Q: What is the target, and where does the binder sit?

A: It is 2-amino-4-hydroxy-6-hydroxymethyldihydropteridine pyrophosphokinase, a folate-synthesis enzyme from Bacteroidota. The site spans its N-terminus, two neighbouring strands and the adjoining loops and helices. All structures and outcomes here are computed, and none has been checked by experiment.

Q: The target sequence is: MNKVYLLLGTNLGEKENNIDKACEGIENEIGLIYDLSPIYETEPHGFKHESNFLNRVVCIRTCFSADEVLEKILAIELKMGRTRTGGDYQARVIDIDILFFGDQIIEKPGLIVPHPRLQDRKFVLIPLNEIASDLIHPTLKKSVSELLEKCYDEGMVKKYQSTKE

The starting 67-residue minibinder is: QEQEEANRRALGKFLLQLLAQAGGRETFPREELERWIEERGLSPEAKAEAREYFDEFEEAYRERLRR

A model of the two together, with the target as the first chain:
Amino acid sequence: MNKVYLLLGTNLGEKENNIDKACEGIENEIGLIYDLSPIYETEPHGFKHESNFLNRVVCIRTCFSADEVLEKILAIELKMGRTRTGGDYQARVIDIDILFFGDQIIEKPGLIVPHPRLQDRKFVLIPLNEIASDLIHPTLKKSVSELLEKCYDEGMVKKYQSTKE
Amino acid sequence: QEQEEANRRALGKFLLQLLAQAGGRETFPREELERWIEERGLSPEAKAEAREYFDEFEEAYRERLRR
């Protein structure tokens, strides 16, 4: 079975509920959630008037290929819906990104694995480091903890306090 | 081959259905896997692979319950 790391992100609507619904969709359509990071909150740098993002990393086990996982991700995002933002464009309620797909390196239109910008983003690296600190990036040849140590992202990332206790 | 990919995808869907039915129980019904295998007319190699995938899936599920 494949070991896959996914990033969940939302800044619209009922954010904690959106994360929960995305996890349900993943287990219904993609794979078993094996491990989850805490939820983290970030302020939108450079985007005035946007609400904060919530992010969570999940580790899953799946029988599906990376292409099949991407297809299922897109279907989940579509099913959860979109909101209209400026002009005719619709913003997604949830974003689900593939961070790692085992140790595979994939570069094709619409599917780049490992995620091409994860090493530059603390809102990715901080939750990922909670559950995969020793994971080696297959092209950068560094652990997640090493990538986090060298990351100069100045954005504030803090653990989110759930309201559902 | 194309048949092997189809069998793998069908197995993946079956395992997710078992997960949805588990309801927090510690084990999956192995008799349902064996029935699923027999119904599909798999080769001996495909049967062995399906059982290996099931064992990996069940182990991962049990590890999650312990967390």
């Amino acid at each position: 079975m494949n070991k896959v790391y996914l990033l969940l992100g939302t800044n619209l609507g009922e954010k904690e509920n959106n994360i929960d619904k995305a996890c349900e969709g993943i287990e219904n359509e993609i794979g078993l959630i094996y491990d989850l990071s805490p939820i983290y909150e970030t302020e939108p740098h450079g985007f005035k008037h946007e609400s904060n993002f919530l992010n969570r990393v999940v580790c899953i086990r799946t029988c599906f290929s990376a292409d099949e996982v991407l297809e299922k991700i897109l279907a989940i995002e579509l099913k959860m819906g979109r909101t209209r933002t400026g002009g005719d464009y619709q913003a997604r309620v949830i974003d689900i990104d593939i961070l790692f797909f085992g140790d595979q390196i994939i570069e094709k239109p619409g599917l780049i694995v490992p995620h091409p910008r994860l090493q530059d983003r603390k809102f990715v690296l901080i939750p990922l480091n909670e559950i995969a600190s020793d994971l080696i990036h297959p092209t950068l040849k560094k652990s997640v903890s090493e990538l986090l140590e060298k990351c100069y992202d100045e954005g504030m990332v803090k653990k989110y306090q759930s309201t559902k206790e | 081959q194309e048949q092997e990919e189809a069998n793998r995808r069908a197995l993946g869907k079956f395992l997710l259905q078992l997960l949805a039915q588990a309801g927090g129980r510690e084990t999956f019904p192995r008799e349902e896997l064996e029935r699923w295998i027999e119904e599909r007319g798999l080769s001996p190699e495909a049967k062995a692979e399906a059982r290996e995938y099931f064992d990996e899936f069940e182990e991962a599920y049990r590890e999650r319950l312990r967390r």

Substitutions are always in the binder. What happens with glycine 12 to glutamine plus alanine 60 to leucine?

A: Predicted affinity falls. Both original residues hardly reach the target. In helix 1, Gln12 adds hydrogen bonds to target Thr62 and the backbones of Ile30 and Cys63; in helix 3, Leu60 rests against target Tyr34 and Arg61. However, binder Arg8 loses its bonds to target Cys63 and Glu68, and binder Tyr61 leaves target Leu32, perhaps outweighing the gains.

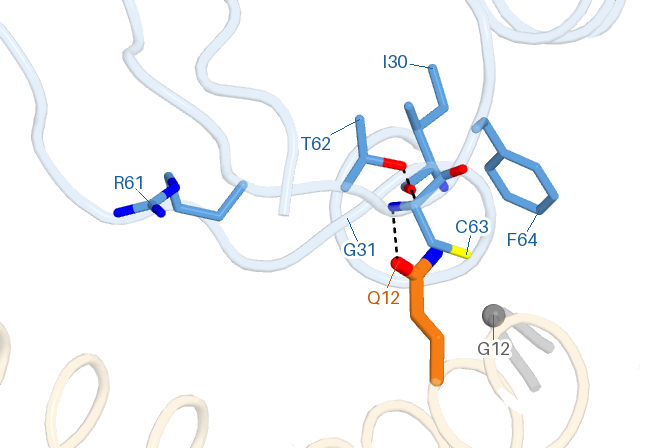
Glycine 12 to glutamine near target Ile30, Thr62 and Cys63, with the old side chain gray, the new one orange and target residues blue. These views use one predicted model apiece and draw its polar contacts as dashes; some don't hold up in repeat predictions, and the text doesn't count them.

Q: And glycine 12 to glutamine alone?

A: Predicted affinity is far lower than for the start, with no reliable pose. Glycine takes almost no room beside target Cys63 and Phe64, so glutamine may be hard to accommodate without another change.

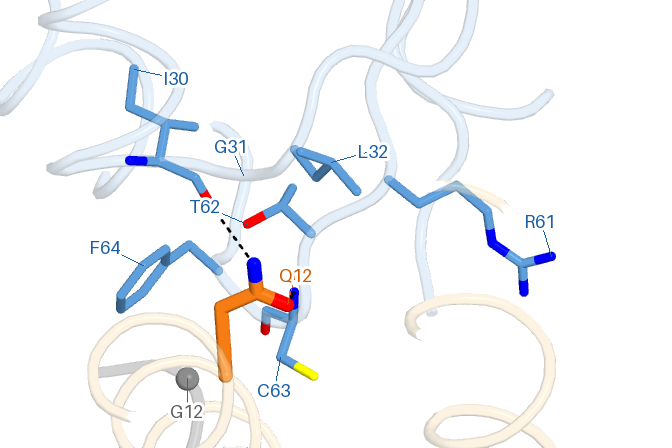
Glycine 12 to glutamine near target Ile30, Thr62 and Cys63.

Q: What about phenylalanine 57 to leucine, in helix 3?

A: Predicted affinity rises, making this the best design so far. Leucine keeps the ring's contacts with target Met1 and Leu32, and its smaller, flexible side chain may fit them better. Binder Arg67 gains a hydrogen bond to the target's Tyr34 backbone, although binder Arg8 loses its bonds to target Cys63 and Glu68, and binder Arg9 leaves target Phe64.

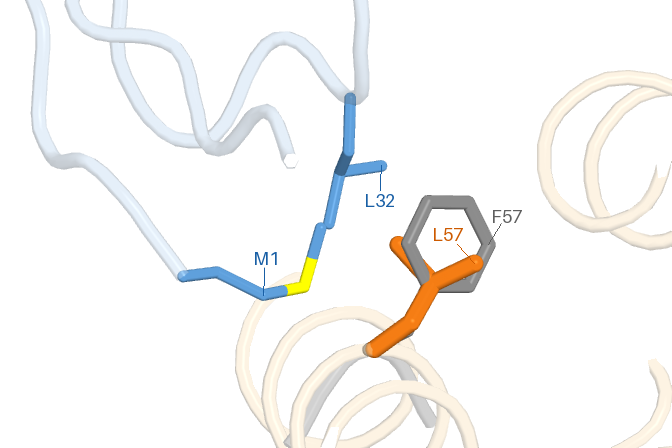
Phenylalanine 57 to leucine beside target Met1 and Leu32.

Q: Keeping Leu57, how does leucine 19 to tyrosine fare?

A: Predicted affinity drops sharply. Leu19, in helix 1, makes a hydrophobic contact with target Leu32. The candidate cannot be placed with confidence, possibly because the ring is too bulky.

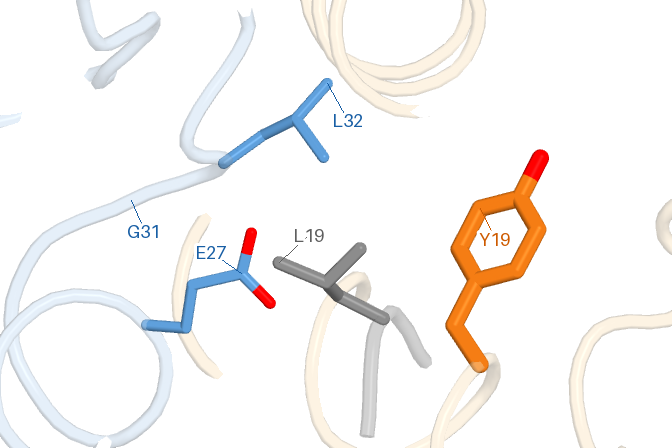
Leucine 19 to tyrosine, overlaid on the earlier pose near target Glu27 and Leu32.

Q: Suppose we combine leucine 16 to valine with glutamate 56 to valine?

A: Predicted affinity is much lower, and the pose is uncertain. Leu16, in helix 1, covers target Glu29, Ile30, Gly31 and Phe64, while Glu56, in helix 3, hydrogen-bonds to the target's Met1 backbone. Valine has less reach and no polar tip, so either substitution could be responsible.

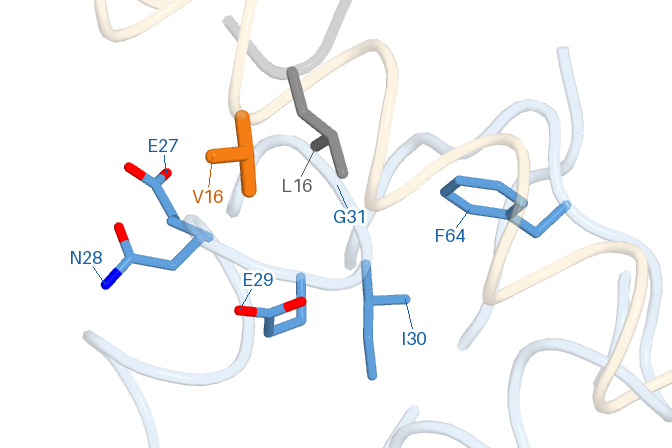
Leucine 16 to valine, overlaid on the earlier pose near target Glu29, Ile30 and Phe64.

Q: What does leucine 19 to lysine do?

A: It lowers predicted affinity greatly, leaving no dependable pose. Target Glu27 is nearby, but a charged side chain seems a poor replacement for leucine against target Leu32.

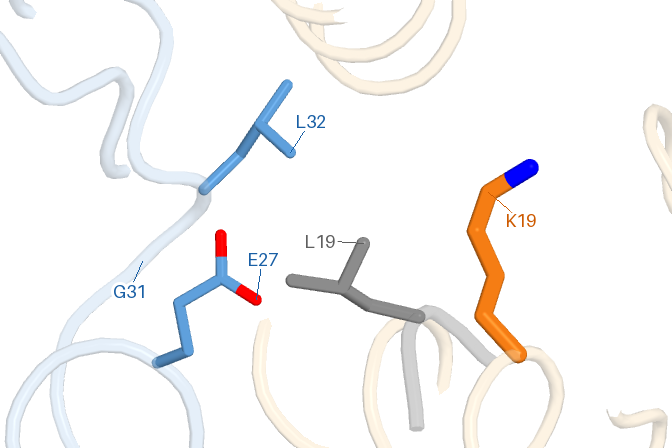
Leucine 19 to lysine, overlaid on the earlier pose near target Glu27 and Leu32.

Q: How does glycine 12 to glutamine behave with Leu57 present?

A: Predicted affinity again falls steeply, without a trustworthy pose. Leu57 apparently does not help glutamine fit beside target Cys63 and Phe64.

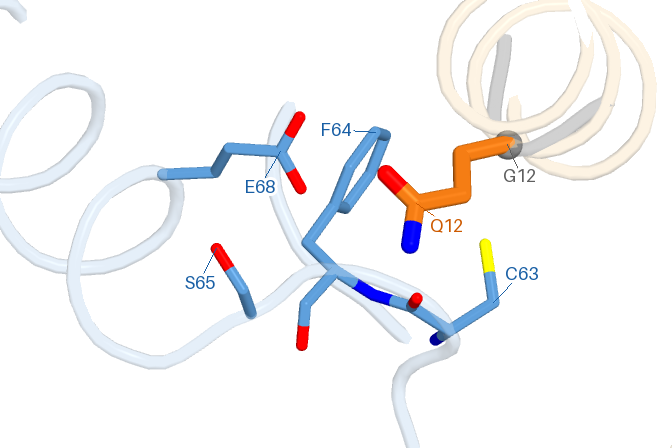
Glycine 12 to glutamine, overlaid on the earlier pose near target Cys63 and Phe64.

Q: What about tyrosine 53 to arginine with glutamate 63 to aspartate, both in helix 3?

A: Predicted affinity is far lower, and no convincing pose emerges. Tyr53 lies against target Met1 and Cys63, and Glu63 hydrogen-bonds to target Tyr34. Arginine brings charge to a largely nonpolar patch and aspartate may fall short of its partner, but their effects cannot be separated.

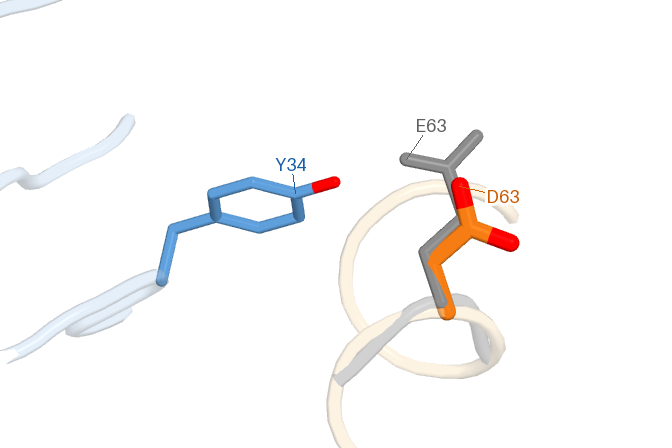
Glutamate 63 to aspartate, overlaid on the earlier pose beside target Tyr34.

Q: And arginine 9 to isoleucine, in helix 1?

A: Predicted affinity is higher, so Ile9 joins Leu57 in the best design so far. Both side chains touch target Glu68, but binder Arg8 now regains its salt bridge to Glu68 and its hydrogen bond to the target's Cys63 backbone. Removing a neighbouring positive charge may let Arg8 settle.

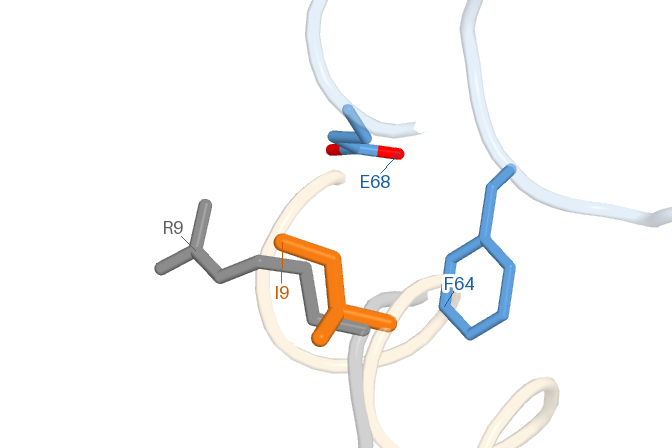
Arginine 9 to isoleucine near target Phe64 and Glu68.

Q: From there, what of glutamate 5 to glutamine with arginine 64 to asparagine?

A: Predicted affinity falls a long way. In helix 1, Gln5 replaces a like-charge approach to target Glu68 with a hydrogen bond. In helix 3, Asn64 still bonds to the target's Ile33 backbone but lacks arginine's salt bridge to Glu27 and contact with Leu32. Binder Arg67 also loses packing against target Asp35. These losses probably dominate, though neither substitution is tested alone.

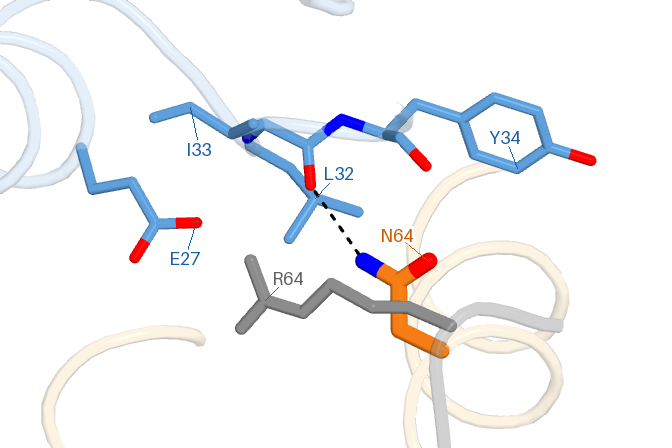
Arginine 64 to asparagine near target Glu27, Leu32 and Ile33.

Q: How about tyrosine 53 to tryptophan?

A: Predicted affinity is much lower. Tryptophan touches target Met1 and Cys63 just as tyrosine does, so the contacts do not explain it; the extra bulk may be unwelcome.

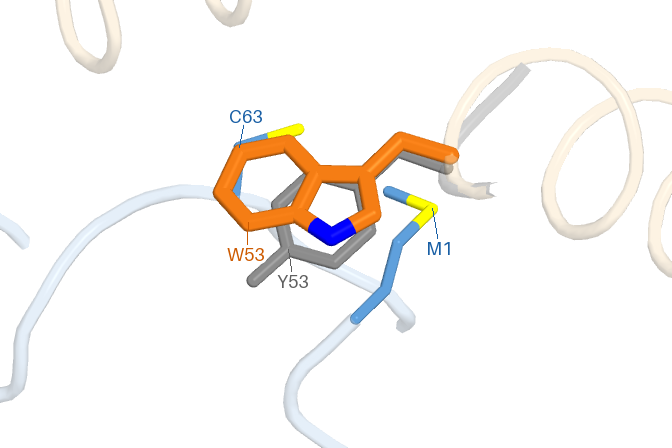
Tyrosine 53 to tryptophan beside target Met1 and Cys63.

Q: And arginine 67 to lysine, at the binder's C-terminus?

A: Predicted affinity is about the same, and Arg67 stays. Lysine keeps the salt bridge to target Asp35 but gives up the packing and the hydrogen bond to the target's Tyr34 backbone. Positive charge may be enough here.

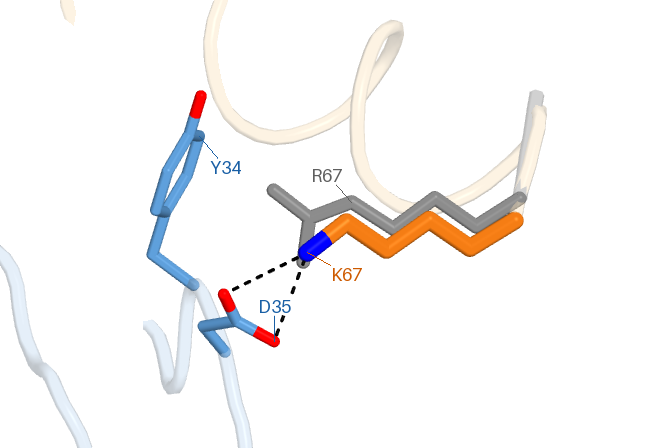
Arginine 67 to lysine beside target Tyr34 and Asp35.

Q: What comes of leucine 11 to phenylalanine with leucine 16 to lysine?

A: Predicted affinity plunges, and the placement is unreliable. Leu11, in helix 1, only grazes target Cys63, whereas Leu16 covers target Glu29 through Gly31 and Phe64. Putting charge into that broad contact is the likelier cause, though Phe11 may contribute.

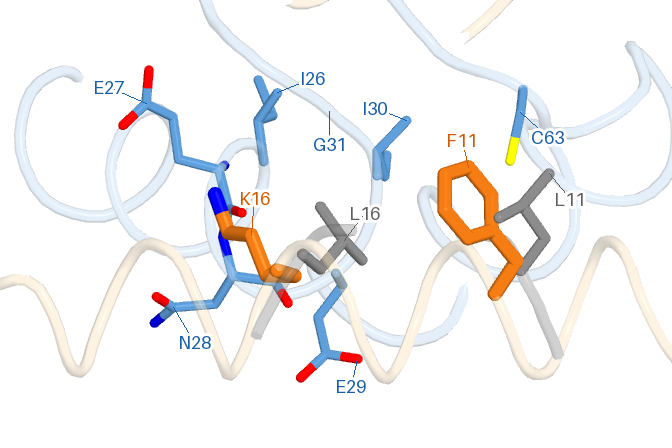
Leucine 16 to lysine and leucine 11 to phenylalanine, overlaid on the earlier pose near target Glu29, Ile30 and Cys63.

Q: What about leucine 16 to asparagine with leucine 57 to phenylalanine?

A: Predicted affinity falls heavily, with no credible pose. Polar asparagine probably suits target Ile30 and Phe64 poorly, but the candidate also undoes the earlier gain beside target Met1 and Leu32, so both may matter.

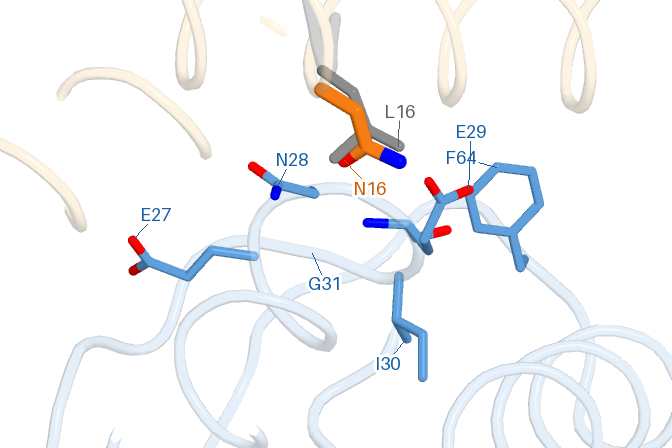
Leucine 16 to asparagine near target Glu29, Ile30 and Phe64.

Q: And glycine 12 to glutamine together with tyrosine 53 to asparagine?

A: Predicted affinity rises, and both enter the best design so far. Where glycine offered almost nothing, Gln12 hydrogen-bonds to target Thr62 and the Ile30 and Cys63 backbones, and nestles against Phe64. Asn53 keeps tyrosine's contacts and adds a hydrogen bond to the target's Met1 backbone. Binder Arg8, Leu16 and Leu19 gain packing against target Cys63, Asn28 and Glu27, respectively. Both substitutions border target Cys63, so shrinking residue 53 may make room for glutamine, although Asn53 is never tested alone.

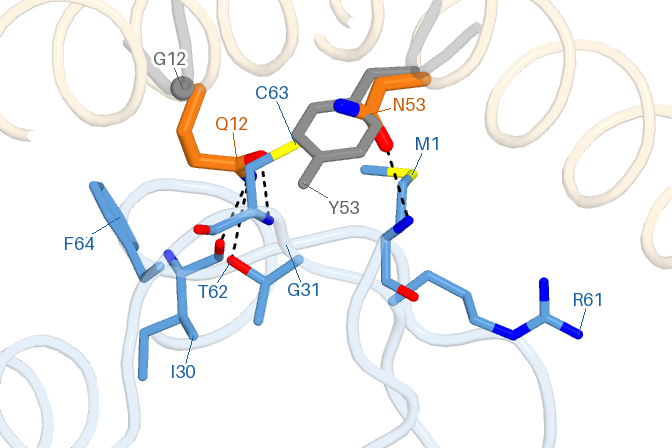
Glycine 12 to glutamine and tyrosine 53 to asparagine around target Met1, Ile30, Thr62 and Cys63.

Q: On that design, how does arginine 8 to asparagine with arginine 67 to lysine do?

A: Predicted affinity is far lower, and the pose is in doubt. Arg8, in helix 1, links the target's Cys63 backbone and Glu68, which short, neutral asparagine is unlikely to manage. Lys67 made little difference earlier, so suspicion falls on Asn8, though Arg67 now has an extra hydrogen bond to target Tyr34.

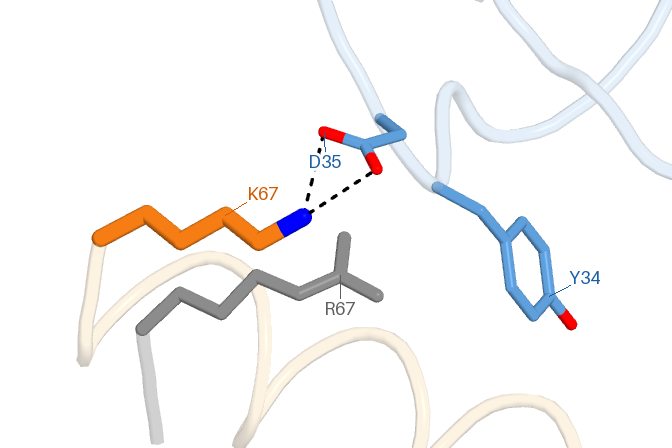
Arginine 67 to lysine near target Tyr34 and Asp35.

Q: What about glutamate 5 to aspartate with glutamine 12 to lysine?

A: Predicted affinity drops steeply, with no well-defined pose. Aspartate retains the negative charge near target Glu68. Lysine cannot both donate and accept hydrogen bonds as glutamine can around target Thr62 and Cys63, making it the more plausible cause.

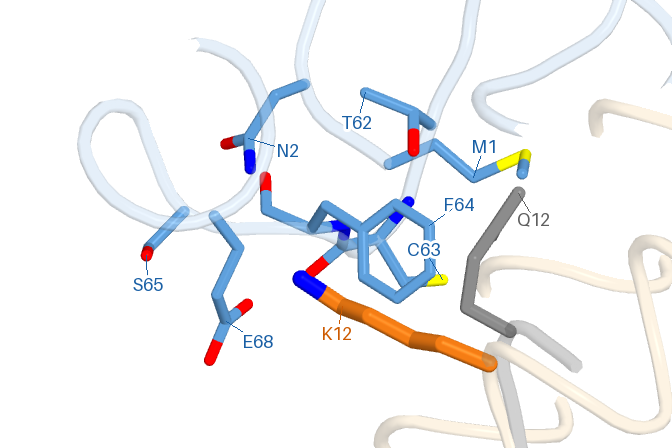
Glutamine 12 to lysine, overlaid on the earlier pose near target Thr62, Cys63 and Phe64.

Q: And glutamate 56 to valine by itself?

A: Predicted affinity is much lower. Valine still touches target Met1 and also meets target Arg61, but the hydrogen bond to the Met1 backbone disappears. Nonpolar contact seems unable to replace it.

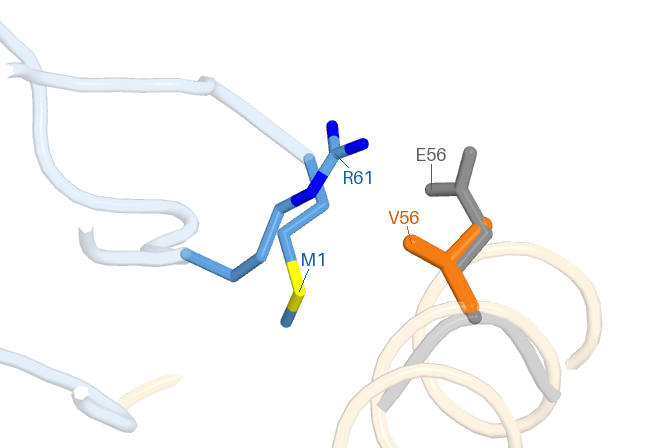
Glutamate 56 to valine beside target Met1 and Arg61.

Q: What happens with isoleucine 9 to arginine?

A: Predicted affinity falls sharply, and the model finds no secure pose. Arginine might seem a better partner than isoleucine for target Glu68, yet it ranks lower in both comparisons. It may compete with binder Arg8, but the contacts do not explain so large a drop.

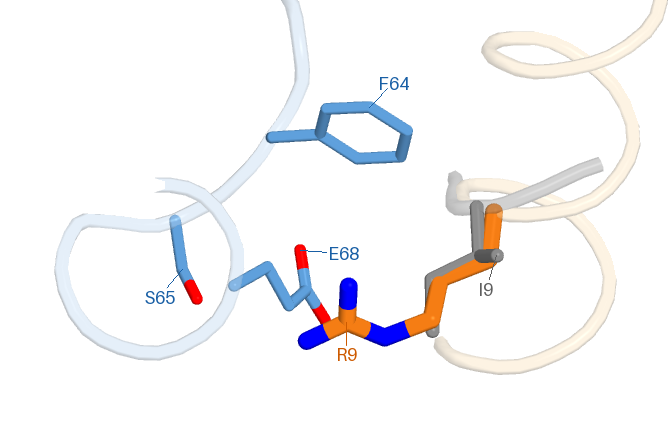
Isoleucine 9 to arginine, overlaid on the earlier pose near target Phe64 and Glu68.

Q: Which design is best overall?

A: The one carrying Ile9, Gln12, Asn53 and Leu57. Its predicted affinity is far higher than the start's, and its interface is modelled with confidence.

Its sequence is: QEQEEANRIALQKFLLQLLAQAGGRETFPREELERWIEERGLSPEAKAEARENFDELEEAYRERLRR

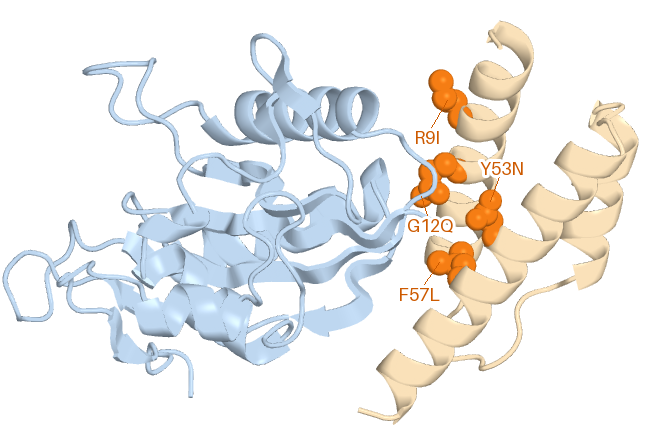
The final complex, with the target pale blue, the binder pale orange and side chains that differ from the start as orange spheres.

Q: What does this target want from a binder?

A: The predictions favor moderately sized hydrophobic side chains at the centre: binder Leu16 over target Ile30 and Phe64, Leu19 against target Leu32, and Leu57 between target Met1 and Leu32.

Around these they favor hydrogen-bonding partners for the target's exposed backbone. Binder Gln12 serves target Ile30 and Cys63, but is an improvement only alongside Asn53, which joins binder Glu56 in bonding to target Met1.

At the edges they favor long, positive side chains facing the target's acids: binder Arg8 for Glu68, Arg64 for Glu27, and arginine or lysine at 67 for Asp35. Binder position 9 does better with isoleucine than with another arginine.

They disfavor tyrosine or lysine at binder position 19, tryptophan at 53, valine at 56, and glutamine at 12 while Tyr53 remains. Shorter or polar replacements for binder Arg8, Leu16 and Arg64 also look risky, though that evidence comes only from paired substitutions.